# Exploring a minibinder for a DUF2834 protein

The target is a DUF2834 domain-containing protein from Sar.

Target sequence: MSISILQAGPAIMYGGLALGLGYGTFVREKEPSWKMPAIISAGFFCFTAFTVYQEGLLGVIPNHTSNYWGNQVWYDLLYSVGLFWFALVQRAKKVGMPLLPWFIYVICTASIGGLHMYARILHLEEEKGKRDDGPVNANSGLL

Starting binder sequence: GLMEKALELLKELIEKGDDSSAFMIGNVVEIIVYEILIEKYEEELKNGPPNPEEVRAVIEFLKFLQGTLIVILKDELEAEAAANN

Folding the sequences together gives this model.
């Protein structure tokens, strides 16, 4: 019996998600580096681009409109996008991100844009933290 | 064109190699991938597809997404330039 990548991939990714969330929740005390959501976003974008190249962009329509489970996955996606948008948007405002282009990109690409946005937020927050701890403080006598 | 400009910027970001440049590399790679997809569909349009208006709509959508990402990239470049002053 052989198992195709289309059959095995979802289970592997679900297991990876559960382990990643478990590690981030119960072992780490801090949010991930900006690189974690950036790499995940890039990887999923590449897979999505491959899917579009192989099957066409409009293949998304019958995959989500042919039965109630297709609808359910689509609605779950939309609600998940709304959830992370509202969880992130105030942090995006605080670091000065241009909200309209990010809103458009997230709306059109869902988790690709959402992970990209999260990575940008984390990156800017890290850069702000470096400036607040500053070369003057780091070099002025404590080092 | 756009592909040439994106490849030149990608080279510059790779050579610089700091964290800000590393973040923007992903953005530029995505813009390049959008261009590859756009070129694929433009070639399909030239080959007389059964639904040419549908193919045109896909091309315009991909260009719209690429354009949005270019706006995001320009903001990132401007923020980096301001931070270095």
């Amino acid at each position: 019996m052989s198992i195709s990548i289309l059959q095995a991939g979802p289970a592997i990714m679900y297991g990876g998600l559960a382990l990643g969330l478990g590690y981030g929740t119960f072992v780490r005390e801090k949010e991930p580096s900006w690189k974690m959501p950036a790499i995940i976003s890039a990887g999923f974008f590449c897979f999505t681009a491959f899917t579009v190249y192989q099957e066409g962009l409009l293949g998304v329509i019958p995959n989500h409109t042919s039965n109630y489970w297709g609808n359910q996955v689509w609605y779950d996606l939309l609600y998940s996008v709304g959830l992370f948008w509202f969880a992130l948007v105030q942090r995006a405002k605080k670091v000065g991100m241009p909200l309209l282009p990010w809103f458009i990109y997230v709306i059109c690409t869902a988790s690709i844009g959402g992970l990209h946005m999260y990575a940008r937020i984390l990156h800017l927050e890290e850069e702000k933290g470096k400036r607040d701890d500053g070369p003057v403080n780091a070099n002025s006598g404590l080092l | 064109g756009l592909m040439e400009k994106a490849l030149e910027l990608l080279k510059e970001l790779i050579e610089k190699g700091d964290d800000s440049s590393a973040f923007m590399i992903g953005n530029v790679v995505e813009i390049i991938v959008y261009e590859i997809l756009i070129e694929k569909y433009e070639e399909e349009l030239k080959n007389g597809p059964p639904n040419p208006e549908e193919v045109r709509a896909v091309i315009e959508f991909l260009k719209f997404l690429q354009g949005t990402l270019i706006v995001i990239l320009k903001d990132e470049l401007e923020a980096e330039a301001a931070a270095n002053n």

All structures and binding effects described here are predicted by computer, not measured in a laboratory.

## L37N and L65Y

What is the net effect on binding when the starting design takes on L37N and L65Y? A large predicted loss. Binder L37 originally rests against target A49, V52 and Y53, and binder L65 against target C108 and T109. The mutant cannot be placed on the target with confidence, so its contacts are unknown. Polar asparagine may suit the first patch poorly, and tyrosine may crowd the second. Neither mutation is kept.

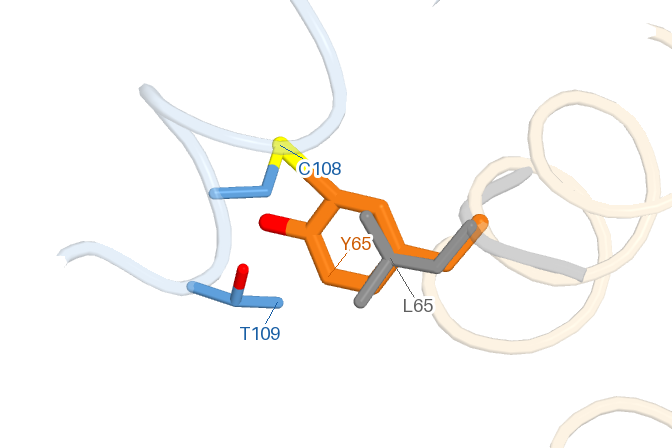
Binder L65Y beside target C108 and T109, with the old side chain gray, the new one orange and target residues blue. Only one of the repeated predictions is pictured each time, with dashes for its possible hydrogen bonds; a bond that most other predictions lack is treated as absent in the text.

## F23W and L69N

Would F23W with L69N make this binder worse at binding the target, or better? Worse, by prediction. Binder F23 nestles among target W34, H116, A119 and R120, and tryptophan trades A119 for H123. Binder L69 lies against target Y105, which the polar asparagine only grazes. Losing that nonpolar cover is a plausible cost, though tryptophan could share the blame.

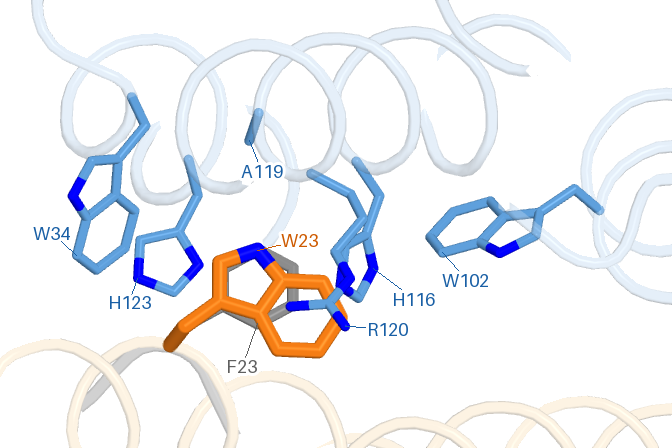
Binder F23W with target W34, W102, H116, A119, R120 and H123.

## F23I and Y34L

Compared with the starting design, does the F23I and Y34L mutant bind better? No, predicted binding is on a par. Binder I23 keeps target W34 and R120, exchanging H116 and A119 for H123. Binder L34 meets target F45 as the tyrosine did, while binder L65 slips off target C108. Nonpolar side chains without rings seem adequate here, but the starting design stays.

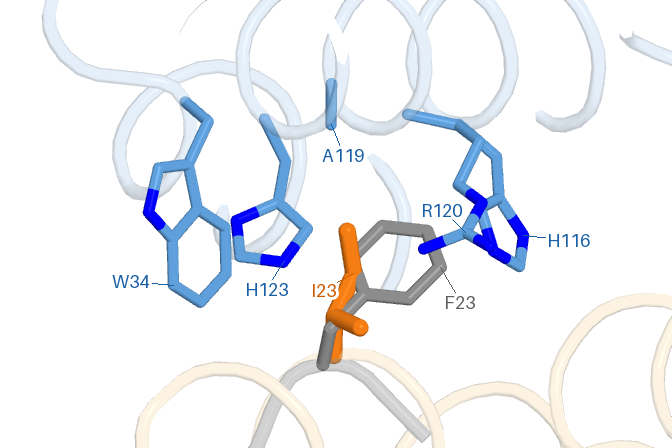
Binder F23I with target W34, H116, A119, R120 and H123.

## L37F and L62F

Would L37F with L62F be a gain or a loss for binding? A predicted gain. Binder F37 covers the same target residues as leucine, A49, V52 and Y53, with a broader face. Binder L62 had no lasting contact, but F62 reaches target L57. Target C108 passes from binder L65 to F64, and binder Y41 loses its hydrogen bond to the target's L57 backbone. The added nonpolar surface probably outweighs that loss. Both mutations are carried forward in what is now the best design so far.

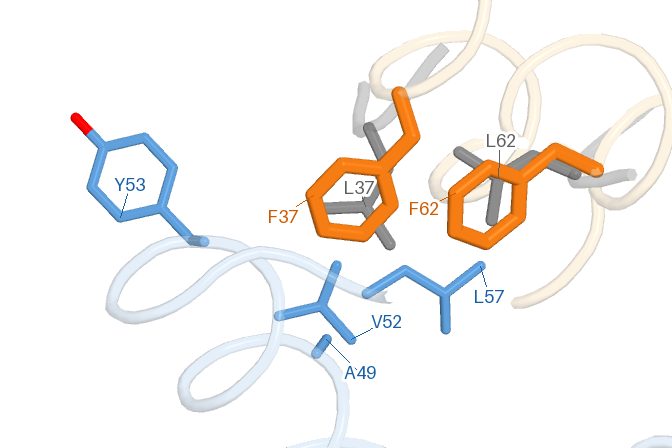
Binder L37F and L62F with target A49, V52, Y53 and L57.

## E30Y and L69I

Is the E30Y and L69I mutant predicted to bind more strongly? No, it appears to bind far more weakly. Binder E30 lies against target F45 and Y105 and hydrogen-bonds to Y105. Tyrosine gives up that bond, though it forms one to target S41 and adds I112 and H116. Binder I69 still meets target Y105, while binder E76 loses a salt bridge to target R120. The bond to Y105 may matter more than the extra contacts, but isoleucine could also contribute to the drop.

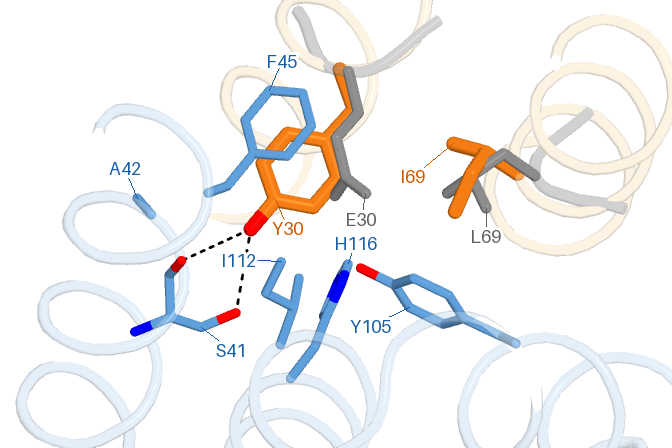
Binder E30Y and L69I with target S41, A42, F45, Y105, I112 and H116.

## A22Q and F64L

How would A22Q and F64L change engagement with the target? They are predicted to strengthen it. Binder A22 only brushes target W34, whereas the longer, polar glutamine hydrogen-bonds to target K35. Binder L64 keeps target I104 and yields C108 to binder L65. Although binder E76 loses its salt bridge to target R120, the new bond or an easier fit along the binder's third helix may more than compensate. Both mutations join the best design so far.

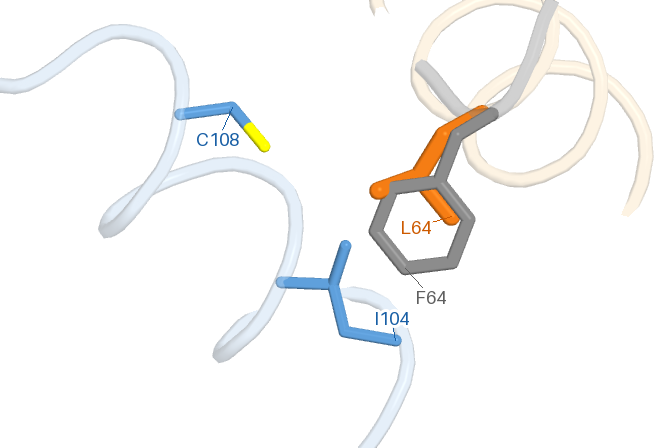
Binder F64L with target I104 and C108.

## F37M and D75V

What is the net effect of F37M and D75V on the best design so far? A predicted loss in binding. Binder M37 keeps target A49 but lets go of V52 and Y53, while binder V75 meets target P98 just as aspartate did. Binder E76 regains its salt bridge to target R120, and binder D19 loses one to target K35. Flexible methionine's poorer coverage of the patch is a likely cause.

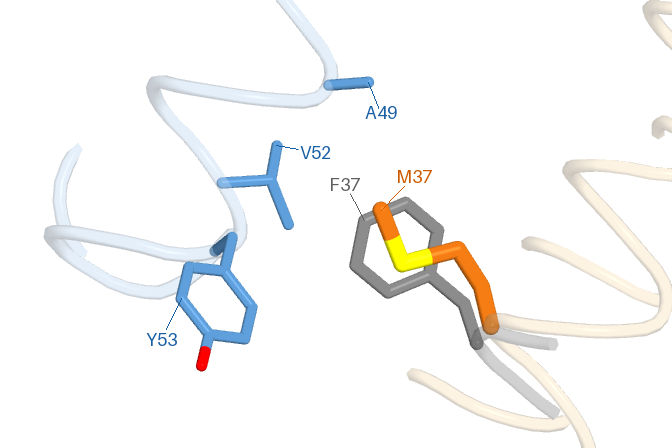
Binder F37M with target A49, V52 and Y53.

## F61K and L65F

With F61K and L65F, would the binder hold the target less well or more firmly? Much less well, in the model. Binder F61 spans target L57 and C108, but lysine retains only L57 and brings a charge to a nonpolar surface. Binder F65 keeps target C108 and loses T109, and the salt bridge from binder D19 to target K35 disappears. Both mutants with a ring at position 65 fare very poorly, hinting at limited room, although each carries another suspect mutation.

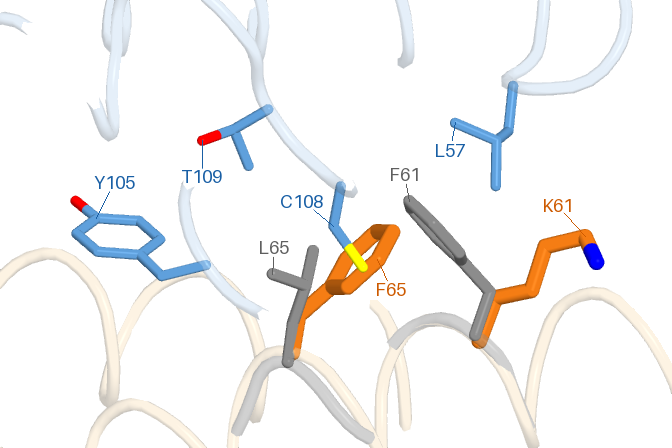
Binder F61K and L65F with target L57, Y105, C108 and T109.

## E30M and F37I

Do E30M and F37I improve on the best design so far? No, predicted binding declines sharply. Binder M30 still touches target F45 and Y105 but cannot keep glutamate's hydrogen bond, and binder Y34 bonds to Y105 instead. Binder I37 merely skims target A49, leaving V52 and Y53. Nearby, binder K40 and V58 lose target Y53 and L58, respectively. Branched isoleucine seems a poor substitute for the ring, and the loss of glutamate may compound the damage.

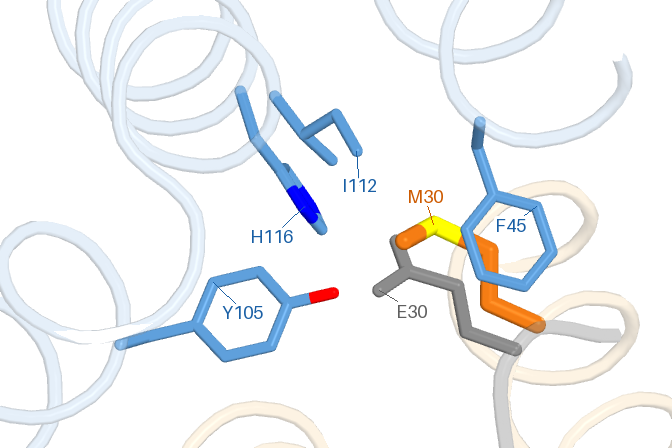
Binder E30M with target F45, Y105, I112 and H116.

## E30Q and F37H

Would E30Q with F37H be a gain or a loss? A predicted loss. Binder Q30 preserves glutamate's contacts with target F45 and Y105, including the hydrogen bond. Binder H37, smaller and more polar than phenylalanine, makes only glancing contact with target A49, V52 and Y53. That points toward position 37, though removing the charge at 30 could also matter.

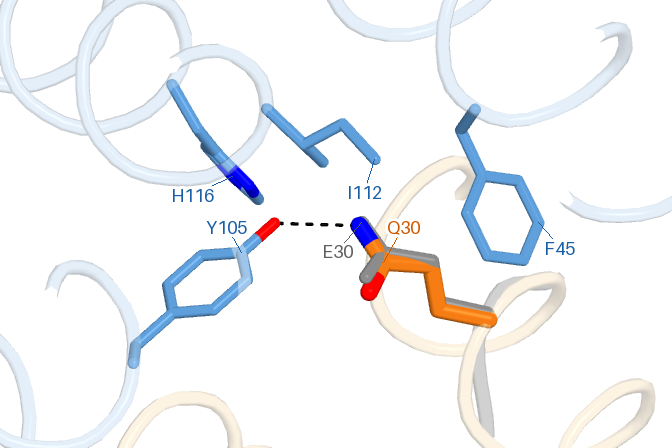
Binder E30Q with target F45, Y105, I112 and H116.

## D19V and I72L

Is the D19V and I72L mutant expected to bind more strongly? No, it appears to bind more weakly. Binder V19 keeps target W34 and adds H123, but cannot form aspartate's salt bridge to K35. Binder Q22 also loses its bond to target K35, and binder F23 loses target H116. Since binder L72 retains isoleucine's partners, target P101, W102 and Y105, the disruption around K35 is the more visible explanation.

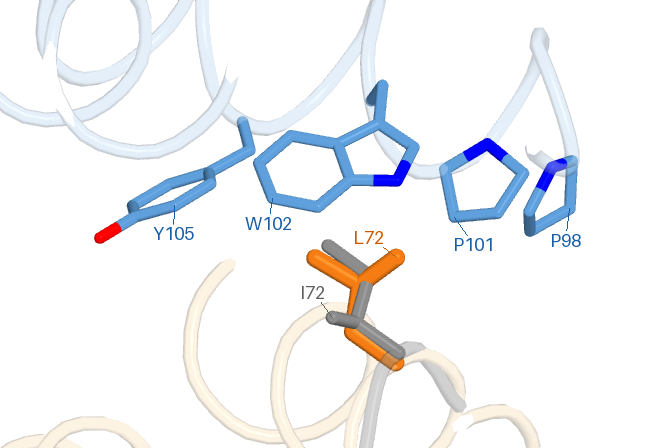
Binder I72L with target P98, P101, W102 and Y105.

## Y41T and L64W

How would Y41T and L64W change engagement with the target? They are predicted to weaken it. Binder Y41 lightly touches target V52, G56 and L57, while the shorter threonine holds no lasting contact. Binder W64 meets target I104, as leucine does, and gains no partner for its bulk. These small contact changes do not clearly explain the decline.

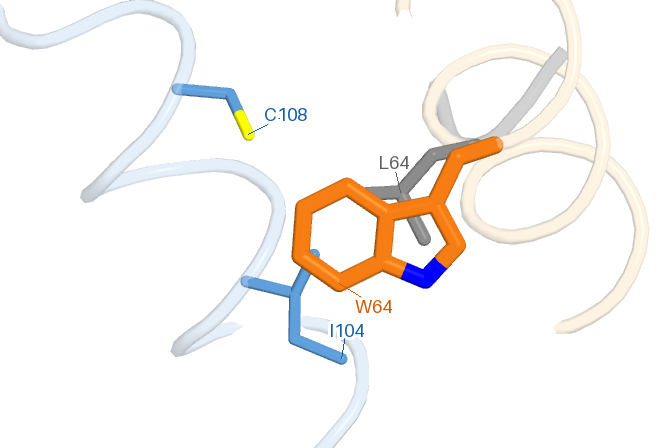
Binder L64W with target I104 and C108.

## S20D and Y34V

What is the net effect of adding S20D and Y34V? Essentially none is predicted. Binder S20 scarcely reaches target H123, and aspartate hydrogen-bonds to it but sits near the like-charged target E127. Binder V34 loses tyrosine's contact with target F45, and binder D19 loses its salt bridge to target K35. Gains and losses may cancel, or these contacts may count for little. Neither mutation is kept.

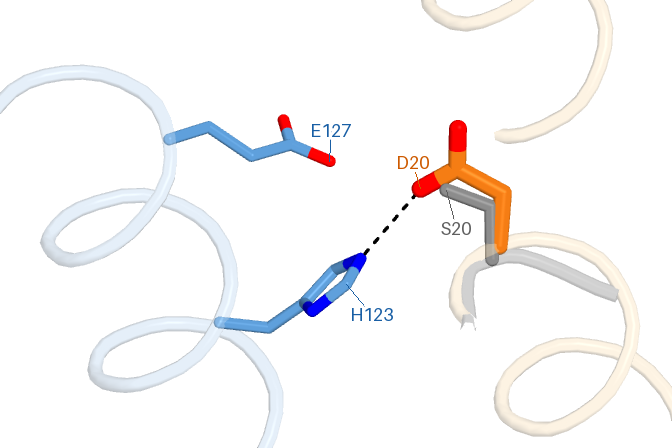
Binder S20D with target H123 and E127.

## N27Q and F61Y

Would N27Q with F61Y leave this binder worse at binding the target, or better? Neither, by prediction. Binder Q27 keeps asparagine's hydrogen bond to target H116 and also leans against it. Binder Y61 keeps target L57 and C108 and adds a hydrogen bond to the C108 backbone. The extra bond brings no evident benefit, perhaps because a hydroxyl must give up water to form it. The best design so far is unchanged.

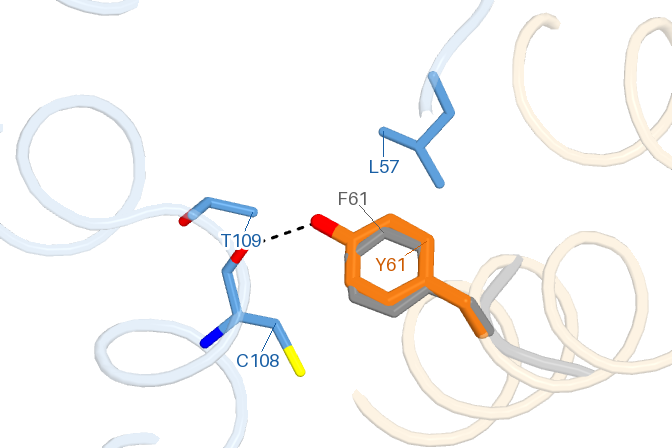
Binder F61Y with target L57, C108 and T109.

## D19F and F23S

Does the D19F and F23S mutant improve on the best design so far? No, predicted binding declines. Binder F19 keeps target W34, adds H123 and E126, and forms a backbone hydrogen bond with H123, but forfeits the salt bridge to K35. Binder S23 touches target W34 and H123, giving up H116, A119 and R120. The ring gained at 19 apparently cannot make up for the charge lost there and the bulk lost at 23.

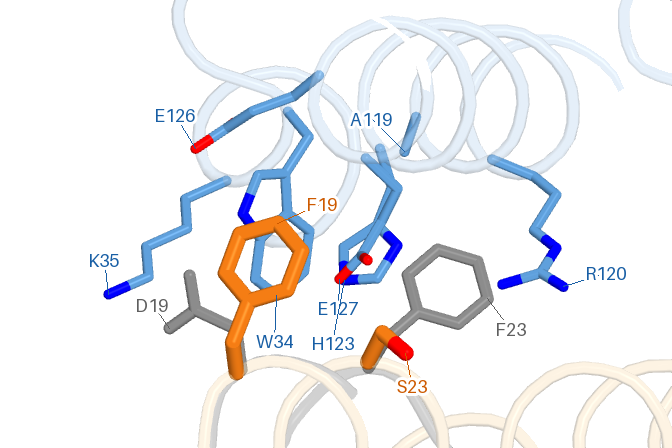
Binder D19F and F23S with target W34, K35, A119, R120, H123, E126 and E127.

## N27D and I72M

Would N27D with I72M be a gain or a loss for binding? A predicted gain. Binder D27 keeps the hydrogen bond to target H116, and its charge may strengthen it. Binder M72 releases target P101 but stays against W102 and Y105, rings that often suit methionine's flexible, sulfur-bearing chain. Binder Q22 also settles against target W34. The contacts do not reveal which mutation helps, and both are carried forward.

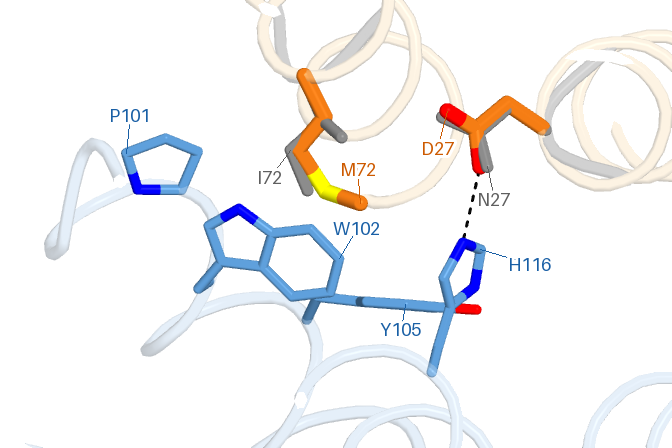
Binder N27D and I72M with target P101, W102, Y105 and H116.

## F23Y and Y34Q

Is the F23Y and Y34Q mutant predicted to bind more strongly? No, it appears to bind far more weakly. Binder Y23 trades target H116 for H123, and binder Q34 hardly reaches target F45. Binder D19 swaps its salt bridge to target K35 for hydrogen bonds to W34 and H123, near the like-charged E126. Farther away, binder V58 and F62 lose target L58 and L57, respectively. Earlier mutants tolerate losing the H116 or F45 contact, so the added polarity may be what unsettles the wider interface.

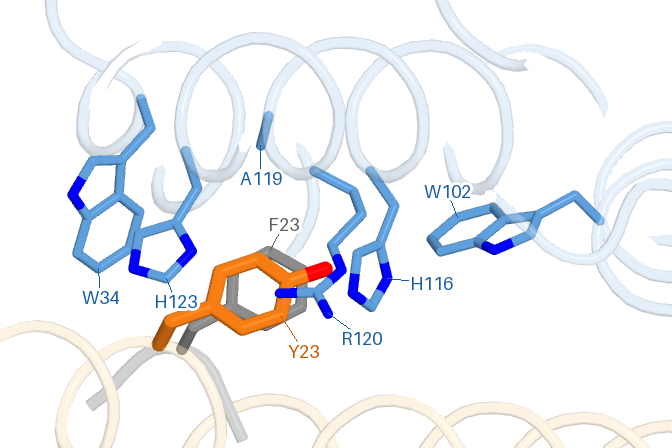
Binder F23Y with target W34, W102, H116, A119, R120 and H123.

## What this target wants from a binder

The best design overall carries A22Q, N27D, L37F, L62F, F64L and I72M. It is predicted to bind far better than the start, and its interface is modelled with confidence.

Final binder sequence: GLMEKALELLKELIEKGDDSSQFMIGDVVEIIVYEIFIEKYEEELKNGPPNPEEVRAVIEFFKLLQGTLIVMLKDELEAEAAANN

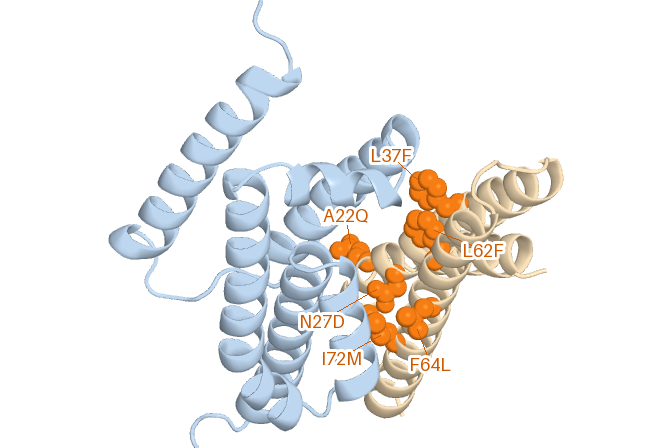
The final complex, with the target pale blue, the binder pale orange and side chains that differ from the start as orange spheres.

Mutations always come in pairs here, so preferences at single positions are inferences. The predictions favor a largely nonpolar face on the binder's second and third helices. Phenylalanine suits binder position 37, over target A49, V52 and Y53, and positions 61 and 62, beside target L57, with tyrosine tolerated at 61. Leucines at binder 64, 65 and 69 and methionine at 72 line the target helix from W102 to T109. Binder 23, beside target W34 and R120, favors phenylalanine or isoleucine, while binder 34 accepts tyrosine, leucine or valine.

The predictions also favor a few well-placed polar groups: binder E30 bonding to target Y105, D27 to target H116, and D19 and Q22 to target K35.

They weigh against smaller or polar replacements for binder F37, nonpolar or aromatic replacements for D19 and E30, lysine at 61, rings at 65 and tryptophan at 64. Mutants with serine, tyrosine or tryptophan at 23, glutamine at 34, or asparagine or isoleucine at 69 also fall behind. Extra contacts alone do not guarantee better predicted binding, and side chains that fit the local shape and polarity appear to matter more.